# Nanobody recognition of a viral ankyrin

A glutamate on a helix of the target, a viral ankyrin, lies at the center of this binding site, with a tryptophan and several aliphatic side chains nearby. The binder is a nanobody, examined here as a ranked series of variants. All structures and binding effects described are computed, not measured.

Target sequence: MESFVIGQVFGDRNDRGDNFLHDICHHGCLSLLIRAWQWLDQTHNPLLQQFNYEGYQCVHIVARHHRGQKAVQLLEVLMELGADLNTPDRTSGSTALHLAVTYQDYELVTWMCQETSVNLEACDFSRLKAYQVAWKRNDLKMMDIFKKYHADCDQPYSSDSESEN

Starting nanobody: EVQLVESGGGLVKPGGSLRLSCAASGFTFSHYSMAWFRQAPGKEREFVSAIGRYGIPRYARSVKGRFTISRDNAKNSLYLQMNSLRAEDTAVYYCAADSGFFFSEETSEYDYWGQGTLVTVSS

Predicted starting complex, target first:
């Protein structure tokens, strides 16, 4: 009964298209996110795959609204629930890694570089890898993180990847 | 030296219960996903259940609702409570550990294995 009632209530979407998991991720309630397994299909999880009207899954919301160890823990739980960290958002083609770079979340990027399931080579809609976003912003600290953990991500210089006017 | 040591196996009648334990040492237990696999005579080792670092469990369809996986990070221990046991549950049960974050039902994805504990379900 509880799972049926919860499933009916949590199937609704707000005016931004957020489902219940989006809302939990906005608030960053780790304990409630962990317990979500009780309400979700362990092998296929349509709520985790759903984009809100801004084009975000839960992984993007976490990378946009939380920082550091808090964001790491939320993403680790989302991965245990079956989320794919590599899914591009529908607004800019940004993965969670691109967003972490954009928001200068050095701790989150460090964790992501260590995580083997994260695709460091993914491109956004501007055809930029996350490293190249850091390069265009002249974020030397962020560039050093990528160099430390993935030497091949230092594709340094082509006319396509450099800061063009 | 990594060690995984299973215990709690034995002979039980159909419908009975057993609780398996796996004591872990030689690695940071809280950083690993843990799993139970089993192997019946003449068959391949098959996935039973897994539990992630945050305690989120997964179950093979054949055991869901009857088995409960849990972990105690303070005791470096993994558990499998097996209820409503059936003859088809007869197997050697293995504890396994994977440093990767993603759950896997594939034996090749696990870094460390125990020696196994025999569970026999027979009248």
């Amino acid at each position: 009964m509880e799972s049926f009632v919860i499933g009916q209530v949590f199937g609704d979407r707000n005016d931004r298209g957020d489902n219940f998991l989006h809302d939990i991720c906005h608030h960053g309630c780790l304990s409630l996110l962990i317990r979500a397994w009780q309400w979700l299909d362990q092998t296929h999880n349509p709520l985790l795959q759903q984009f809100n009207y801004e084009g975000y899954q839960c992984v993007h919301i976490v990378a946009r609204h939380h920082r550091g160890q808090k964001a790491v823990q939320l993403l680790e739980v989302l991965m245990e629930l079956g989320a794919d960290l590599n899914t591009p958002d529908r607004t800019s083609g940004s993965t969670a890694l691109h967003l972490a770079v954009t928001y200068q979340d050095y701790e989150l990027v460090t964790w992501m570089c260590q995580e083997t399931s994260v695709n460091l080579e993914a491109c956004d809609f501007s055809r930029l890898k996350a490293y190249q976003v850091a390069w265009k912003r002249n974020d030397l600290k962020m560039m050093d993180i990528f160099k430390k953990y993935h030497a091949d991500c230092d594709q340094p210089y082509s006319s396509d990847s450099e800061s063009e006017n | 030296e990594v060690q995984l040591v299973e215990s709690g196996g034995g002979l039980v009648k159909p419908g009975g219960s057993l609780r398996l334990s796996c004591a872990a040492s030689g690695f940071t237990f809280s950083h690993y996903s843990m799993a139970w696999f089993r192997q019946a005579p003449g068959k391949e080792r098959e996935f039973v259940s897994a539990i992630g670092r945050y305690g989120i469990p997964r179950y093979a369809r054949s055991v869901k609702g009857r088995f409960t996986i849990s972990r105690d990070n303070a005791k470096n221990s993994l558990y499998l409570q097996m209820n409503s046991l059936r003859a088809e549950d007869t197997a050697v049960y293995y504890c396994a550990a994977d440093s990767g974050f993603f759950f896997s039902e594939e034996t090749s994805e696990y870094d460390y294995w125990g020696q196994g504990t025999l569970v026999t379900v027979s009248s």

Residues are numbered sequentially along each chain, not by an antibody scheme. The central glutamate is target E80, which the starting nanobody contacts through R53, Y54, I56 and R58 of its CDR2 loop. In CDR3, F101 rests against target M79. Each design is made from the current lead and compared with it, beginning with this starting sequence.

## I56M+P57F

Under I56M+P57F, predicted binding to the target is severely impaired. In the lead, both CDR2 residues lie against target W37, and I56 also meets target E80 and L81. The variant has no reliable bound structure. A flexible methionine and a bulky phenylalanine may fit less well than the compact original pair, but their effects cannot be separated.

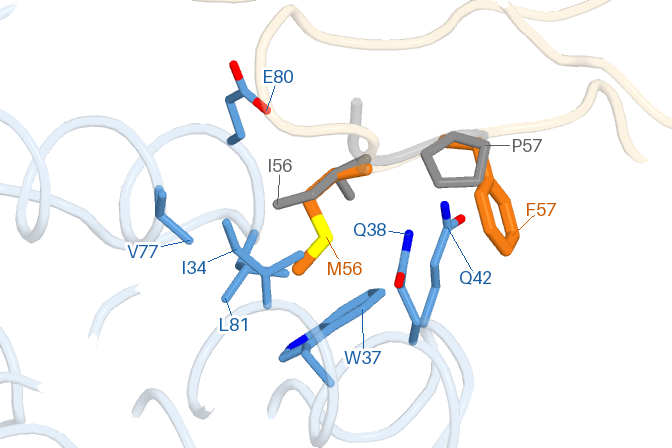
I56M+P57F near target W37, E80 and L81, with old side chains in gray, new ones in orange and target residues in blue. Throughout, dashed lines are the polar contacts of just the one model drawn; the text counts only contacts that most of the models share.

## G52E+R53H+F101V

The binder is modified through G52E+R53H+F101V, and its computed affinity falls steeply. In the lead, G52 of CDR2 grazes target E80, the R53 backbone hydrogen-bonds to it, and F101 covers target M79. The new contacts are uncertain. Repulsion between E52 and target E80 is one possible cause.

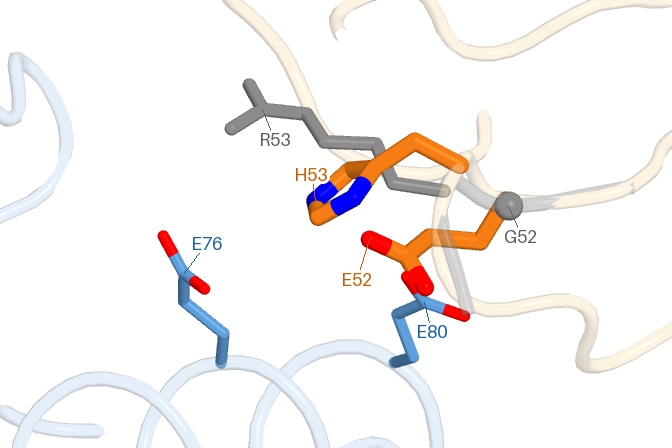
R53H and G52E, overlaid on the lead's pose, near target E76 and E80.

## Y54F

Under Y54F, modelled affinity goes down sharply. Binder Y54 nestles among target I34, E76, V77 and E80, hydrogen-bonding to E76 and, through its backbone, to E80. Phenylalanine keeps the ring but lacks the hydroxyl, and the variant cannot be placed reliably. This suggests that the bond to E76 matters greatly.

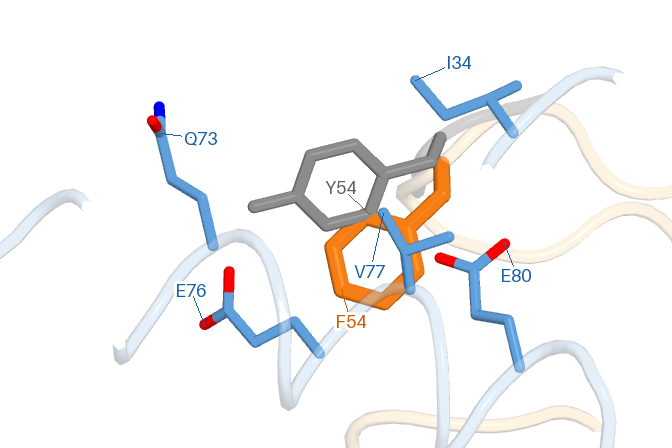
Y54F, overlaid on the lead's pose, among target I34, E76, V77 and E80.

## I56L+P57N

In the I56L+P57N variant, predicted recognition of the target is far poorer, and no dependable complex emerges. Leucine shifts the branch point of a side chain lying against target W37 and L81, while asparagine replaces a rigid nonpolar ring with a polar amide. Either change could loosen this hydrophobic patch.

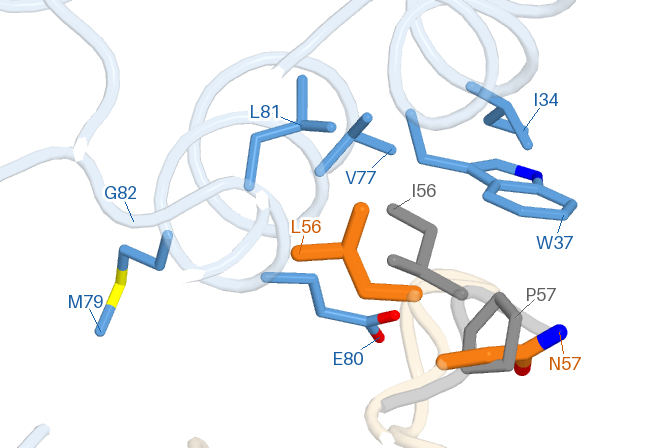
I56L+P57N, superimposed on the lead's pose, near target W37, E80 and L81.

## G52L+F103V

Introduced into the binder, G52L+F103V gives an expected affinity that is badly compromised. In the lead, G52 only brushes target E80, and F103 of CDR3 makes no lasting target contact. The variant's binding geometry is unresolved. Leucine may crowd a space suited to glycine, although valine could also contribute.

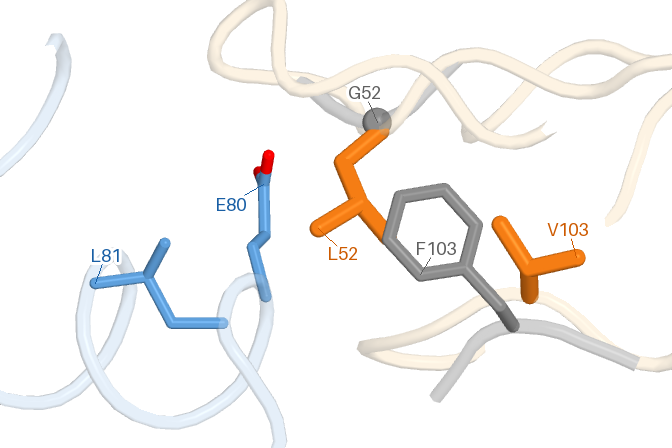
G52L+F103V, overlaid on the lead's pose, near target E80 and L81.

## G52R+Y54R+P57R

The combination G52R+Y54R+P57R greatly weakens predicted affinity. Arginines might seem to complement target E76 and E80, but they replace the small glycine, the hydrogen-bonded tyrosine and the proline against target W37. No convincing complex results, so opposite charge apparently cannot substitute for fit here.

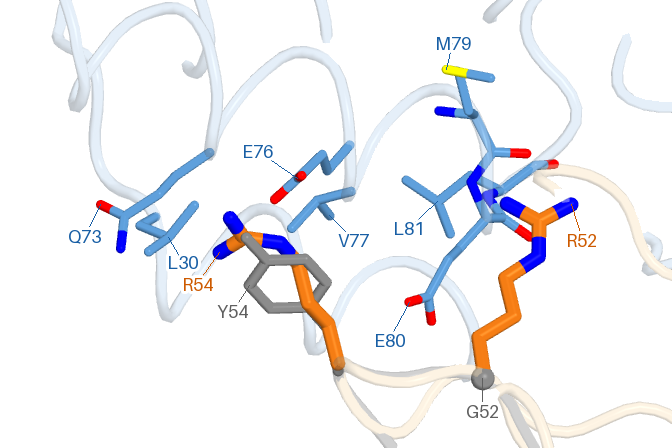
Y54R and G52R, superimposed on the lead's pose, near target E76, V77 and E80.

## F103L

Under F103L, modelled binding is improved. The CDR3 phenylalanine has no persistent target contact, whereas leucine lightly touches target E80. Elsewhere, binder I56 gains packing against target I34, and F102 against target G82. Binder R58 gives up its packing on target Q42 and its hydrogen bond to the E80 backbone. The smaller side chain may let the loops settle differently. This design becomes the current lead.

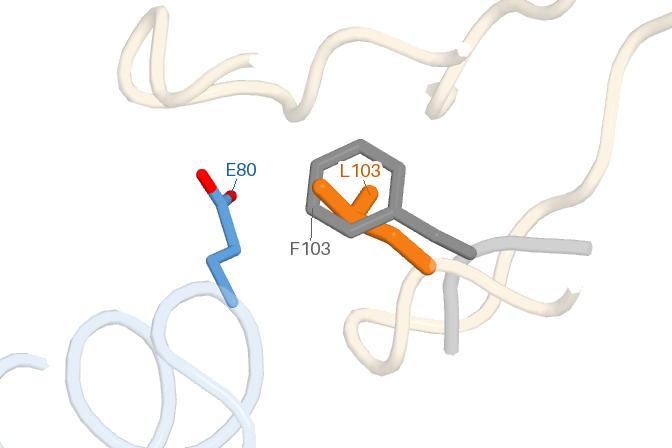
F103L beside target E80.

## H31S+D98T+S99K

The binder is altered through H31S+D98T+S99K, and its predicted affinity rises. Position 31 in CDR1 and positions 98 and 99 in CDR3 make no stable target contact before or after, so contacts do not explain the gain. Loop shape, or a more positive charge facing an acidic site, may contribute. All three mutations are carried forward.

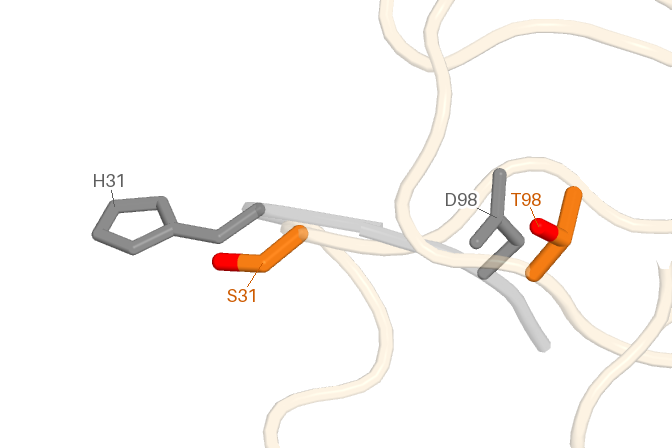
H31S and D98T, with no target residue near enough to be shown.

## Y54G

Under Y54G, computed affinity goes down steeply, and the bound arrangement becomes uncertain. Glycine removes both the ring that packs against target I34 and V77 and the hydroxyl available to target E76. The backbone alone seems unable to anchor this part of CDR2.

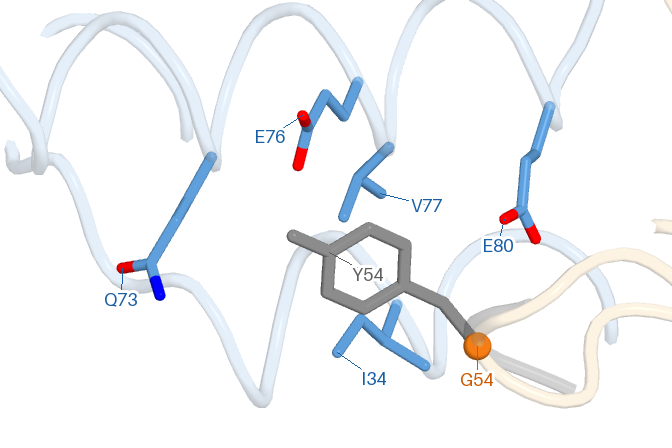
Y54G, overlaid on the lead's pose, near target I34, E76, V77 and E80.

## R53L

In the R53L variant, modelled recognition is much poorer. Leucine retains the backbone hydrogen bond to target E80, but binder F102 loses its packing on target G82. That hardly explains so large a drop. A branched hydrophobic group may be poorly accommodated near target E76 and E80.

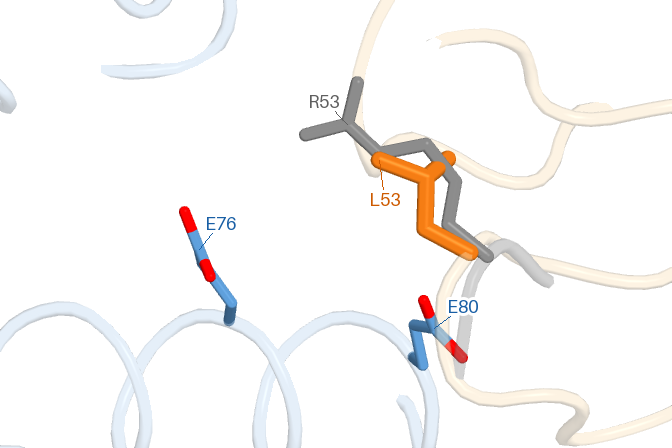
R53L near target E76 and E80.

## R53G+F102R

Introduced together, R53G+F102R give an improved predicted affinity. Glycine preserves the backbone bond to target E80. At position 102, phenylalanine's packing on target G82 gives way to glancing arginine contacts with target M79 and S117.

Binder I56 gains a backbone hydrogen bond to target E80. Binder F101 leaves target M79, and in this model it lies against E76 and E80, bonding to the latter backbone to backbone. The loops may fit more closely around E80, though neither mutation can be credited alone. This design becomes the current lead.

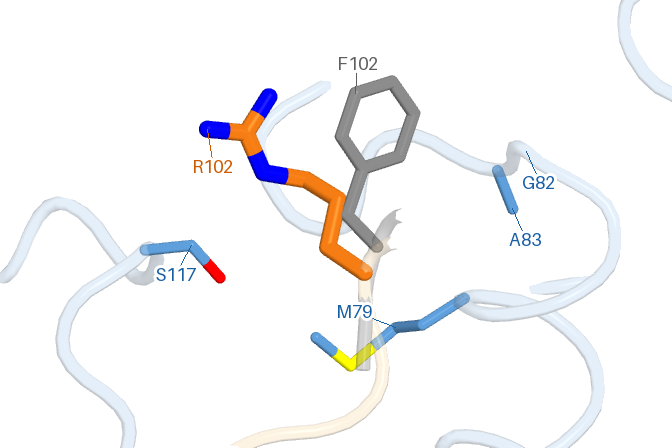
F102R near target M79, G82 and S117.

## I56M+F101W

The pair I56M+F101W greatly weakens expected affinity, leaving no trustworthy bound structure. In the lead, both positions hydrogen-bond to target E80 through their backbones, and I56 also packs against target I34, W37 and L81. A longer chain or a larger ring could disturb that arrangement.

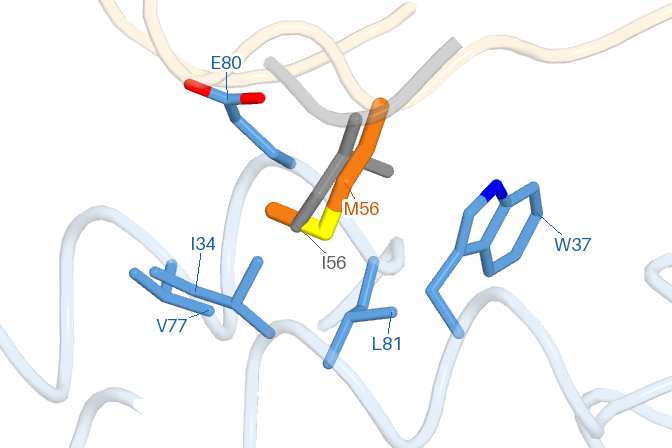
I56M among target I34, W37, E80 and L81.

## Y54V

Under Y54V, predicted binding is severely impaired, and the binder's placement is doubtful. Valine is hydrophobic, but it has no hydroxyl for target E76 and is probably too short to reproduce tyrosine's packing on target I34 and V77.

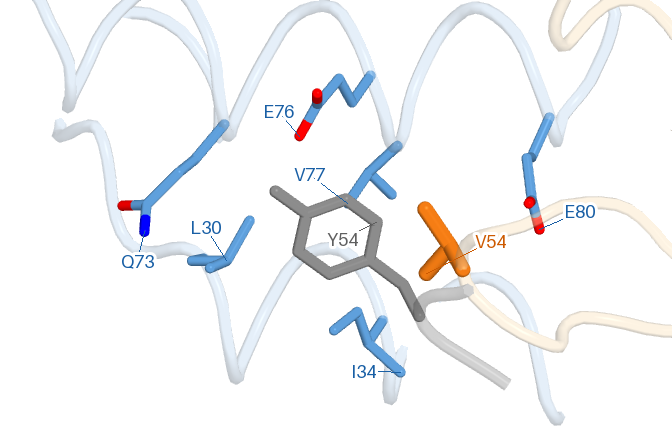
Y54V near target I34, E76, V77 and E80.

## P57R

The binder is modified through P57R, and its computed affinity falls. Arginine still lies against target W37, as proline does, so the contacts leave the loss unexplained. Proline may help by restraining CDR2 while presenting a compact surface to the indole ring.

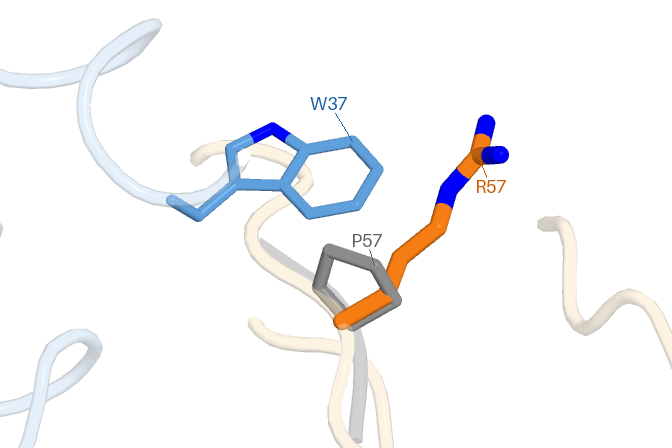
P57R beside target W37.

## G53L+Y54D+R102K

Under G53L+Y54D+R102K, predicted affinity goes down sharply, and no reliable complex is obtained. Aspartate removes the tyrosine ring and brings negative charge toward target E76 and E80. Leucine at 53 is already unfavorable in an earlier design, while lysine conserves the charge near target M79 and S117. The CDR2 mutations are the likelier causes, though this design does not isolate them.

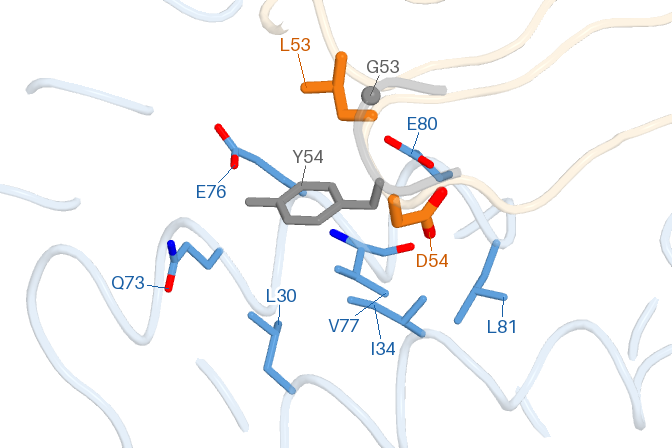
Y54D and G53L, superimposed on the lead's pose, near target I34, E76, V77 and E80.

## The resulting design

The best design overall carries H31S+R53G+D98T+S99K+F102R+F103L. Its predicted binding is far better than that of the starting nanobody, and its interface is modelled with confidence.

Final sequence: EVQLVESGGGLVKPGGSLRLSCAASGFTFSSYSMAWFRQAPGKEREFVSAIGGYGIPRYARSVKGRFTISRDNAKNSLYLQMNSLRAEDTAVYYCAATKGFRLSEETSEYDYWGQGTLVTVSS

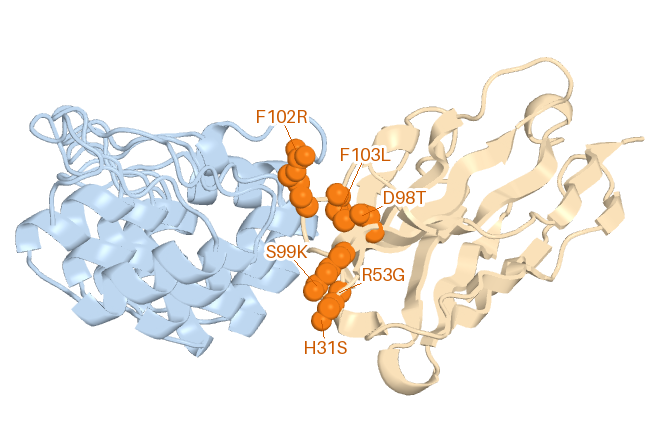
The whole final complex, with the target in pale blue, the binder in pale orange and side chains that differ from the start as orange spheres.

## What this target wants from a binder

The predictions favor a binder that surrounds target E80 with backbone hydrogen bonds, here from G53, Y54, I56 and F101, while the Y59 backbone holds target Q42. CDR2 carries most of the packing. Position 54 favors tyrosine, with a ring for target I34 and V77 and a hydroxyl for E76. Proline at 57 suits target W37. Isoleucine at 56, glycine at 52 and phenylalanine at 101 also appear worth keeping, although they are replaced only in combinations.

There is more freedom at the edge of the site. The predictions favor leucine over phenylalanine at 103, G53 together with R102, and S31, T98 and K99 as a group. They disfavor replacing Y54, even with phenylalanine, as well as leucine at 53, arginine at 57 and, less certainly, added bulk at 52.